# Reading a nanobody's interface with ribonuclease VapC

The target, bacterial ribonuclease VapC: MILDTNALSAFVDGDVAVGDILRRESRAALPVIVLGEFRYGIAMSRHRSDYEGWLERHLPAFDILTVTEDTAVVYAALRVALKKAAQPIPANDAWIAALALEHRLPVLSRDEHFDVVRGVRRRGW

The starting nanobody: QVQLVETGGGLVQPGGSLRLSCTASGFDFSGVNMTWYRQAPGKQRELVAVITFLGGRTNYTDSVRGRFTISRDNTKNMVYLQMNSLKPEDTAVYYCNVQFSRSWGQGTQVTVSS

Computed backbone of the complex, before any changes:
Amino acid sequence: MILDTNALSAFVDGDVAVGDILRRESRAALPVIVLGEFRYGIAMSRHRSDYEGWLERHLPAFDILTVTEDTAVVYAALRVALKKAAQPIPANDAWIAALALEHRLPVLSRDEHFDVVRGVRRRGW
Amino acid sequence: QVQLVETGGGLVQPGGSLRLSCTASGFDFSGVNMTWYRQAPGKQRELVAVITFLGGRTNYTDSVRGRFTISRDNTKNMVYLQMNSLKPEDTAVYYCNVQFSRSWGQGTQVTVSS
């Protein structure tokens, strides 16, 4: 199960539905892009150090997915397909979708942008 | 090593109340969200309540909202579950945990029957 940024934020904030879904998963994964977006989102918070402490405690439980040359092949193919279908999505979502296709993992997200990417399985909550 | 000890379960009539306690050790208790789960016979373990590390915000599964209250004491490394207006459907073994932990205590049995 890959978490996007809204899923990670909900998990950190104690969302029961997200917590129950992840409890049932054998493996949870975080794209490095998601970590970047999350750290950016907390950078100006008065609680930044508390959120960074939470990450330090919990990151070892996640598989961290990095962008590689293999990811770039998948990314280019899906971006071309979306352009031809006139269904563009934000670049960060396209990188997350490429990782989901590369690793054959579903994406836990409330963002329906993933529904337009052929072969990506999205789970809402 | 994470250690969790649940206490306070028992037999109670419908409409009754129980308070569960959990003593936790082996991790930075104040830096993590704490949870209560339950497992009824023949069912999968379900998340019941969460209390956040930041601000002590609480979230509940719909079936217990308004009846159960989770709380924490960071000075004692304890988490509590106050259960009011108990129903037969609340019968289960109750477990506390760190959210996303693979380590479990023995749990405490709660039985609600007339």

The site is largely helical. One part runs from target Phe11 to Glu25 and includes a short loop at Gly14 and Asp15. Another, from target Arg46 to Phe62, mixes charged and aromatic side chains.

Every structure here is computed, and every statement about binding comes from a prediction rather than a measurement. Numbering is sequential along each chain, and residues belong to the nanobody unless marked as the target's. Each trial modifies the parent, the best design so far.

## Trial 1

What does glutamate in place of Phe100, in CDR3, do?

It is predicted to weaken binding greatly. Phe100 rests among target Phe11, Leu22, Ala28, Ala61 and Phe62, whereas the variant has no reliable bound model. This nonpolar patch probably accommodates a ring much better than a charge that must shed water.

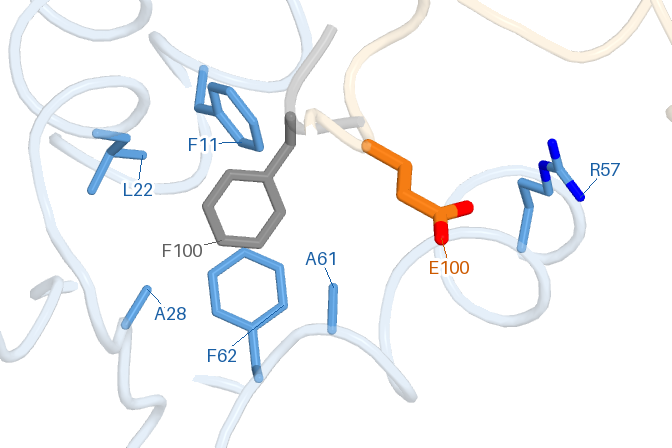
Glutamate in place of Phe100, overlaid on the parent's pose near target Phe11 and Phe62, with the old side chain gray, the new orange and target residues blue. These views use one predicted model apiece and draw its polar contacts as dashes; the discussion ignores those that don't recur across predictions.

## Trial 2

How does phenylalanine in place of Val32, in CDR1, fare?

The modelled interface improves, and this becomes the parent. Valine touches target His58; the ring reaches target Arg57 as well, although Phe100 loses target Leu22. The added reach may account for the gain.

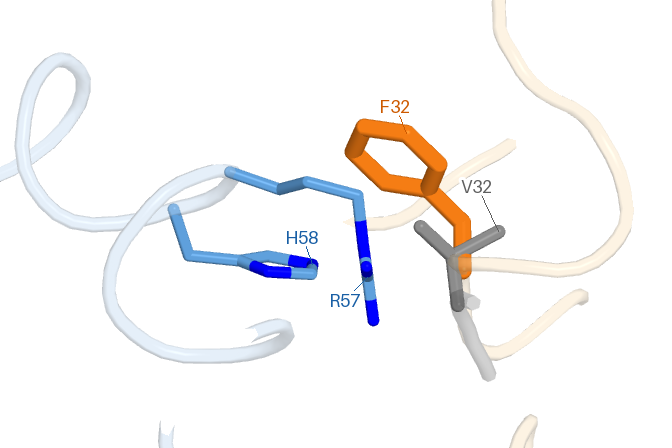
Phenylalanine in place of Val32, beside target Arg57 and His58.

## Trial 3

What follows from isoleucine in place of Phe53, in CDR2, with glycine in place of Phe100?

Predicted affinity falls steeply, and the complex cannot be modelled with confidence. In the parent, Phe53 lies against target Asp50, Tyr51 and Trp54, while Phe100 occupies the nonpolar patch. Both rings go at once, so their costs cannot be separated.

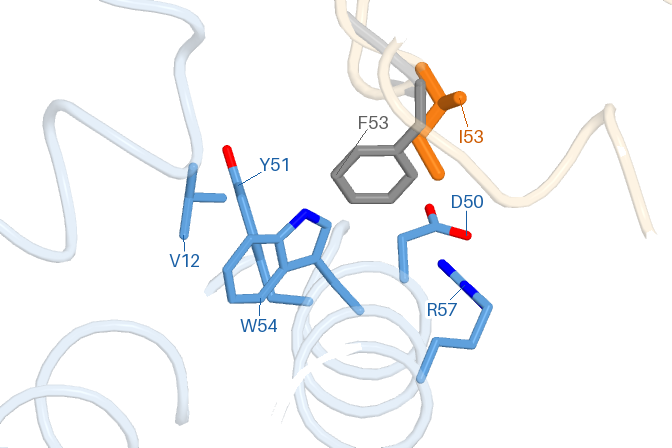
Isoleucine in place of Phe53, overlaid on the parent's pose near target Asp50, Tyr51 and Trp54.

## Trial 4

What about glutamine in place of Gly31, in CDR1, and serine in place of Val50, in CDR2?

The pair ranks far lower, with an uncertain placement. Gly31 hydrogen-bonds through its backbone to target Arg57, and Val50 sits against target Gly14. Polar serine might cover that loop poorly, but either mutation could be responsible.

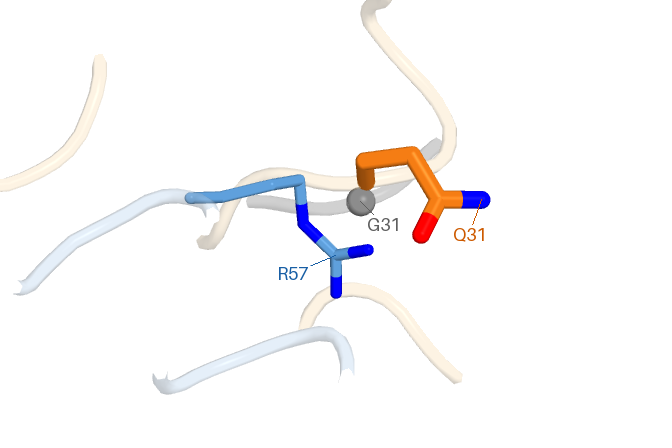
Glutamine in place of Gly31, overlaid on the parent's pose near target Arg57.

## Trial 5

How does valine in place of Leu54, in CDR2, compare?

It scores far below the parent and yields no dependable pose. Leucine spans target His47, Asp50 and Tyr51. Valine is also nonpolar but has one carbon fewer, perhaps leaving it too short for this surface.

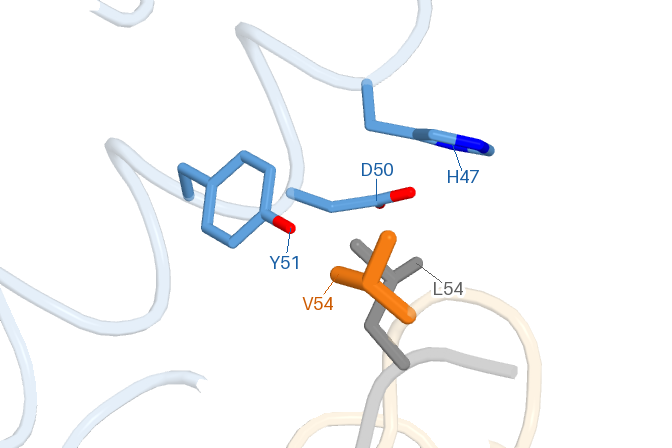
Valine in place of Leu54, with target His47, Asp50 and Tyr51.

## Trial 6

What is the effect of lysine in place of Gly31?

Predicted affinity rises, and lysine is carried forward. The backbone hydrogen bond to target Arg57 remains, and the residue now also lies against that arginine, a plausible source of the gain. In the framework, Leu47 gains a backbone hydrogen bond to target Asp20, while Arg45 loses one to target Arg23.

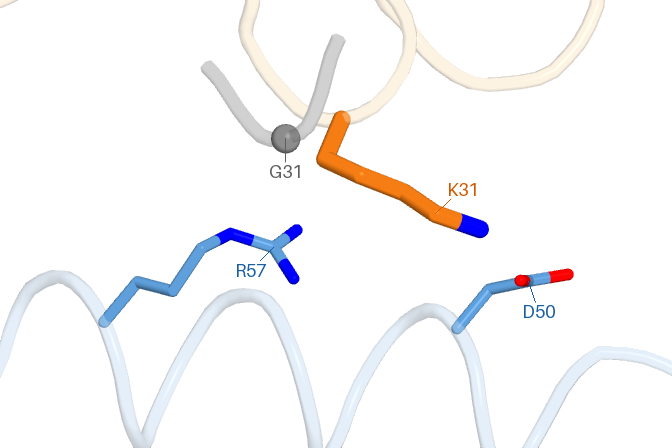
Lysine in place of Gly31, with target Asp50 and Arg57.

## Trial 7

What happens with phenylalanine in place of Thr52, in CDR2?

The modelled interface deteriorates sharply. Threonine fits against target Asp13, but no convincing arrangement emerges with phenylalanine. There may be too little room for a ring.

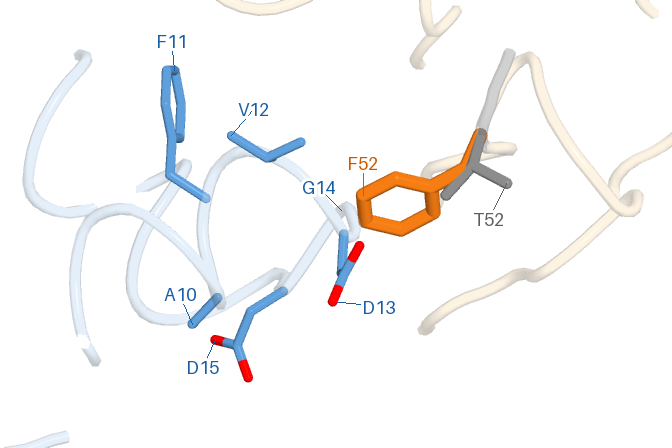
Phenylalanine in place of Thr52, overlaid on the parent's pose near target Val12, Asp13 and Gly14.

## Trial 8

Where does alanine in place of Val50 rank?

It ranks far lower than the parent. Both residues touch target Gly14, so the contacts do not explain the drop. Valine's two extra methyl groups may fill space beside the glycine.

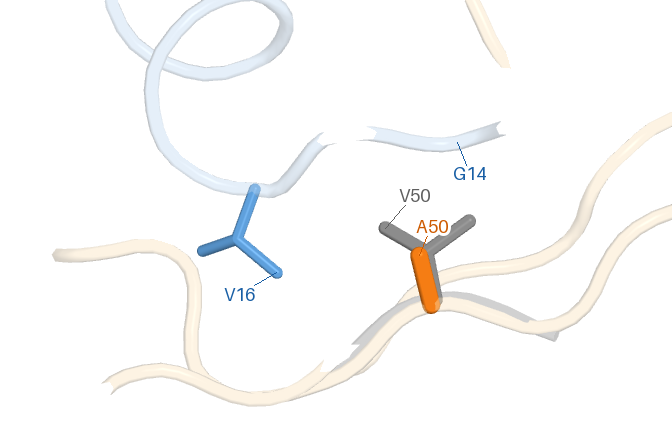
Alanine in place of Val50, with target Gly14 and Val16.

## Trial 9

What do isoleucine in place of Leu54 and aspartate in place of Asn59, both in CDR2, do together?

They are predicted to strengthen binding, and both enter the parent. Isoleucine keeps leucine's partners. Position 59 trades hydrogen bonds to the backbone of target Asp13 and Gly14 for one to the backbone of target Val16, against which it also nestles, despite the nearby negative charge of target Asp15.

Val50 now reaches target Val16 too, Gln99 hydrogen-bonds to target Trp54, and Arg45 recovers its bond to target Arg23. This resettling may outweigh the repulsion, though neither mutation can be credited alone.

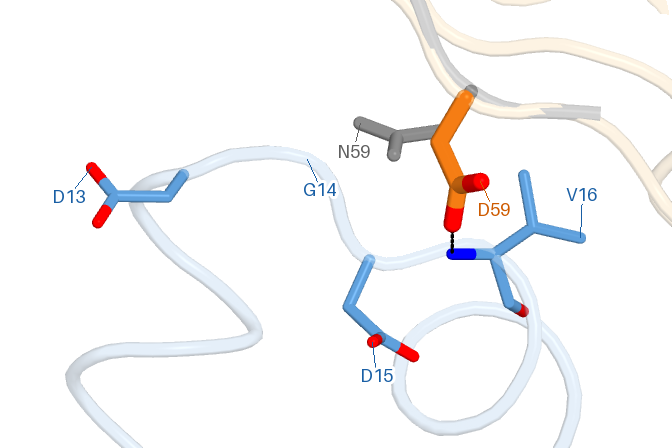
Aspartate in place of Asn59, with target Asp13 through Val16.

## Trial 10

What comes of tryptophan in place of Phe32?

Predicted affinity is about unchanged, and the parent stays. Either ring meets target Arg57 and His58, so the extra bulk finds no new partner. Meanwhile, Phe100 loses its contact with target His58.

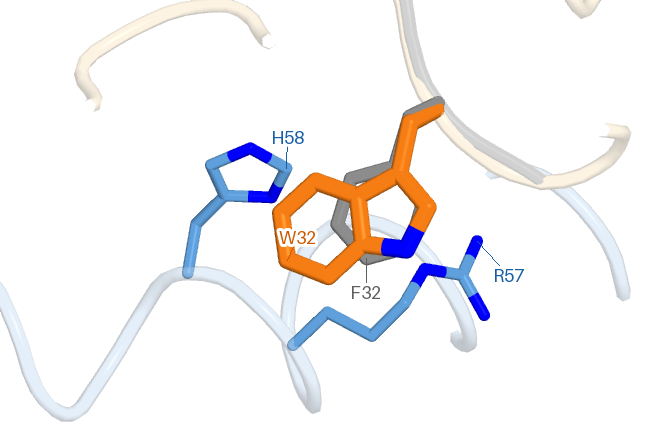
Tryptophan in place of Phe32, beside target Arg57 and His58.

## Trial 11

How does isoleucine in place of Phe53 fare on its own?

The variant scores far below the parent. Packing against target Asp50 and Trp54 gives way to a glancing contact with target Arg57, and Gln99 loses its hydrogen bond to target Trp54. A branched chain apparently cannot replace the broad, flat ring.

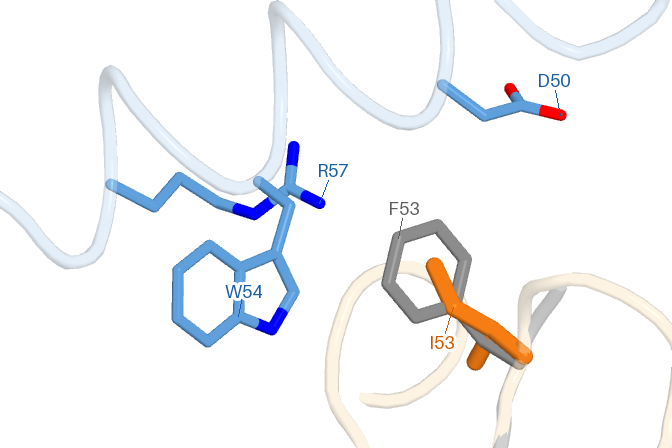
Isoleucine in place of Phe53, with target Asp50, Trp54 and Arg57.

## Trial 12

What does leucine in place of Asp59 do?

It is predicted to weaken binding substantially. Leucine touches target Gly14 and removes the like-charge pairing, but its side chain cannot hydrogen-bond to target Val16. Val50 also loses target Val16, Thr52 loses target Asp13, and the bonds around target Arg23 are reshuffled. Aspartate's hold on the backbone seems worth more than relief from repulsion.

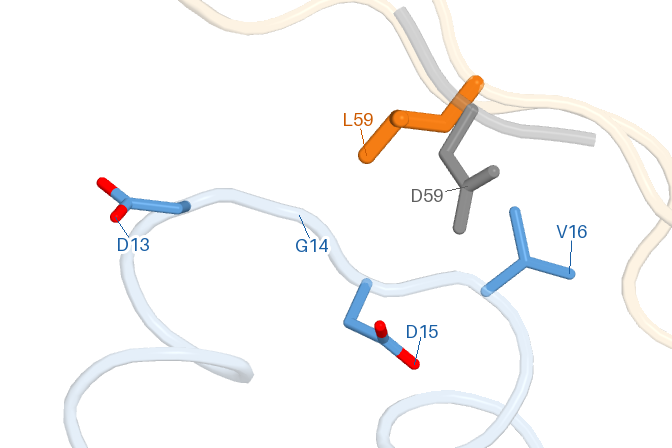
Leucine in place of Asp59, with target Asp13 through Val16.

## Trial 13

What results from glycine in place of Lys31 and leucine in place of Phe100?

Predicted affinity falls a long way. Glycine retains the backbone bond to target Arg57 but gives up the packing, while leucine keeps target Phe11, His58 and Phe62 but misses Ala61. The bond from Gln99 to target Trp54 also disappears. Because an earlier gain is reversed too, leucine's own cost is unclear.

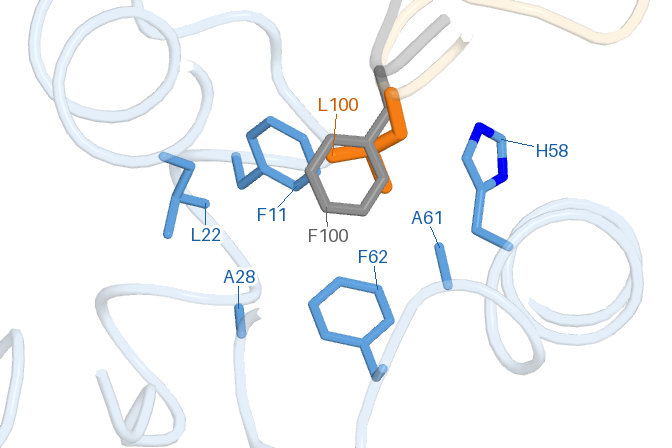
Leucine in place of Phe100, with target Phe11, His58, Ala61 and Phe62.

## Trial 14

How do arginine in place of Asp59 and valine in place of Phe100 combine?

The modelled interface deteriorates greatly. Arginine bonds to the backbone of target Asp13 instead of Val16, and valine falls short of target Ala61 and Phe62. Val50 loses target Val16, and Gln99 its bond to target Trp54. Both mutations may contribute.

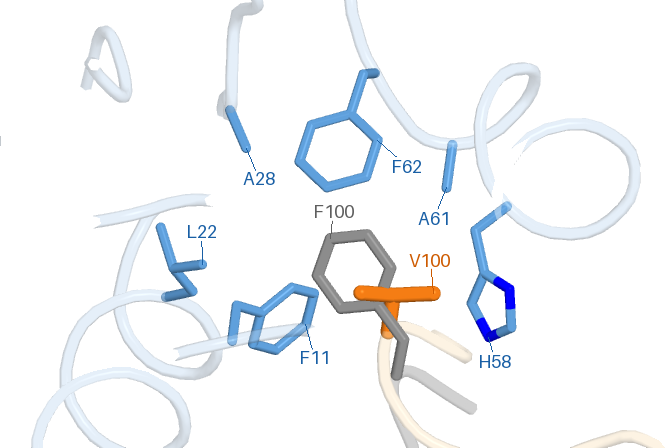
Valine in place of Phe100, with target Phe11, His58, Ala61 and Phe62.

## Trial 15

What about serine in place of Ile54 with leucine in place of Phe100?

This design ranks far lower and cannot be placed reliably. Ile54 covers target His47, Asp50 and Tyr51, and Phe100 the patch around target Phe11. Shrinking both probably sacrifices nonpolar contact, though each one's share is unknown.

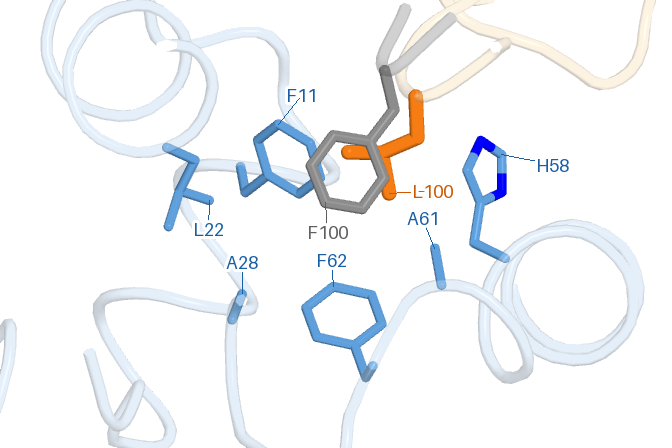
Leucine in place of Phe100, overlaid on the parent's pose near target Phe11, His58 and Phe62.

## Trial 16

What does arginine in place of Asp59 do alone?

Predicted affinity falls sharply, even with Phe100 intact. Arginine touches target Gly14 and bonds to the backbone of target Asp13, but forms no salt bridge with target Asp15. Positions 50 and 59 both lose target Val16, suggesting that fit matters more here than opposite charge.

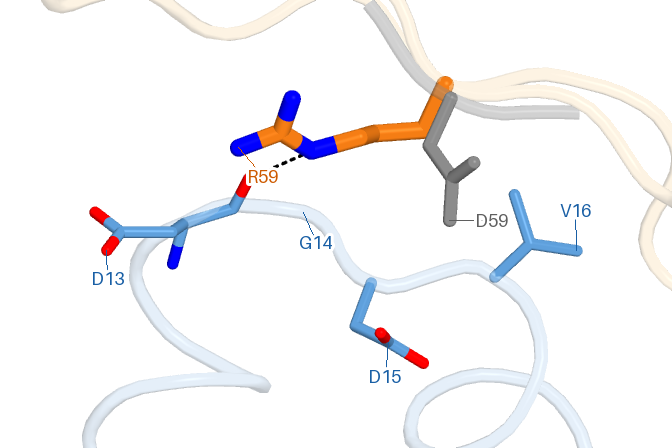
Arginine in place of Asp59, with target Asp13 through Val16.

## Trial 17

What happens with glutamate in place of Gly55, in CDR2?

The variant scores above the parent and replaces it. Glycine has no consistent partner, whereas glutamate forms a salt bridge with target Arg46 and lies against target His47, hydrogen-bonding to it. The gain likely comes from engaging this basic edge of the site.

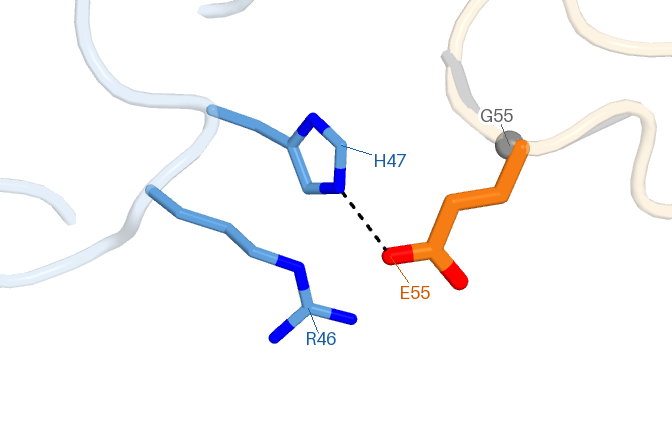
Glutamate in place of Gly55, with target Arg46 and His47.

## Trial 18

How does leucine in place of Phe32 compare?

It ranks about level, so phenylalanine is retained. Leucine loses target His58 and only grazes target Arg57. A new salt bridge between Lys31 and target Asp50 may compensate.

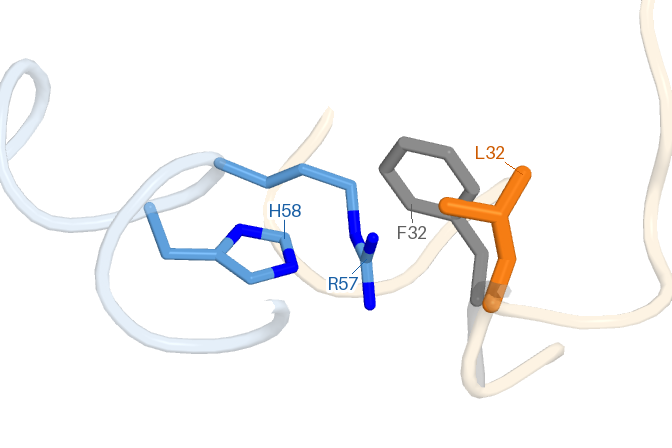
Leucine in place of Phe32, with target Arg57 and His58.

## Trial 19

What is the effect of valine in place of Phe32?

Predicted affinity holds roughly steady, and the parent stays. Valine touches target Arg57 but not His58, and Lys31 again pairs with target Asp50. Glu55 loses its salt bridge, and the nanobody's Arg57 exchanges its salt bridge with target Asp13 for simple packing. The ring's earlier advantage seems to depend on the surrounding sequence.

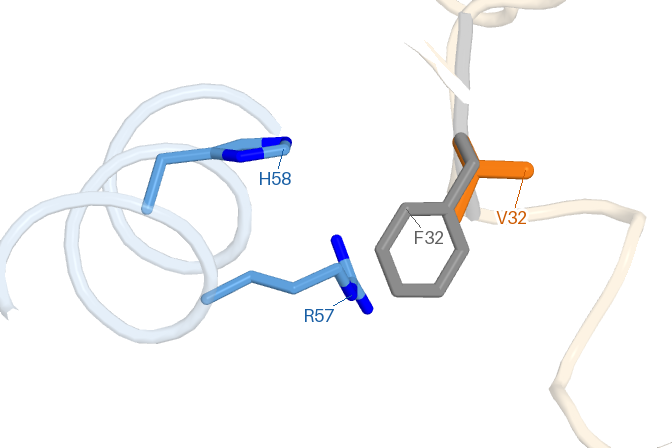
Valine in place of Phe32, with target Arg57 and His58.

## What VapC wants from a binder

The best design comes from trial 17 and ranks far higher than the start. It carries Lys31, Phe32, Ile54, Glu55 and Asp59.

Its sequence: QVQLVETGGGLVQPGGSLRLSCTASGFDFSKFNMTWYRQAPGKQRELVAVITFIEGRTDYTDSVRGRFTISRDNTKNMVYLQMNSLKPEDTAVYYCNVQFSRSWGQGTQVTVSS

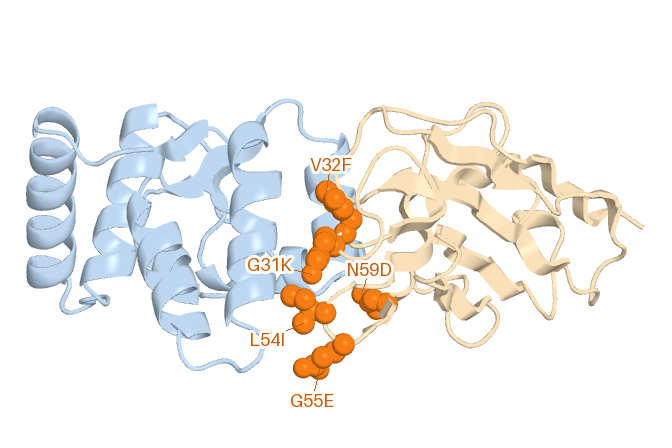
The final complex, with the target pale blue, the nanobody pale orange and side chains that differ from the start as orange spheres.

The predictions favor an aromatic ring at position 53 against target Trp54, and leucine or isoleucine at 54 against target Tyr51. They also favor phenylalanine at 100 in the patch around target Phe11 and Phe62, although its uncharged replacements appear only alongside other mutations.

Along target Asp13 to Val16, the preferred set is valine at 50, compact threonine at 52 and aspartate at 59, bonded to the target backbone. At the edges, the models reward lysine at 31 beside target Arg57 and glutamate at 55 beside target Arg46 and His47. Position 32 accepts nonpolar side chains of several sizes in the later designs.

The predictions argue against a negative charge at 100, losing the ring at 53, shortening 50 or 54, adding a bulky ring at 52, and putting leucine or arginine at 59, even though either removes an apparent charge conflict.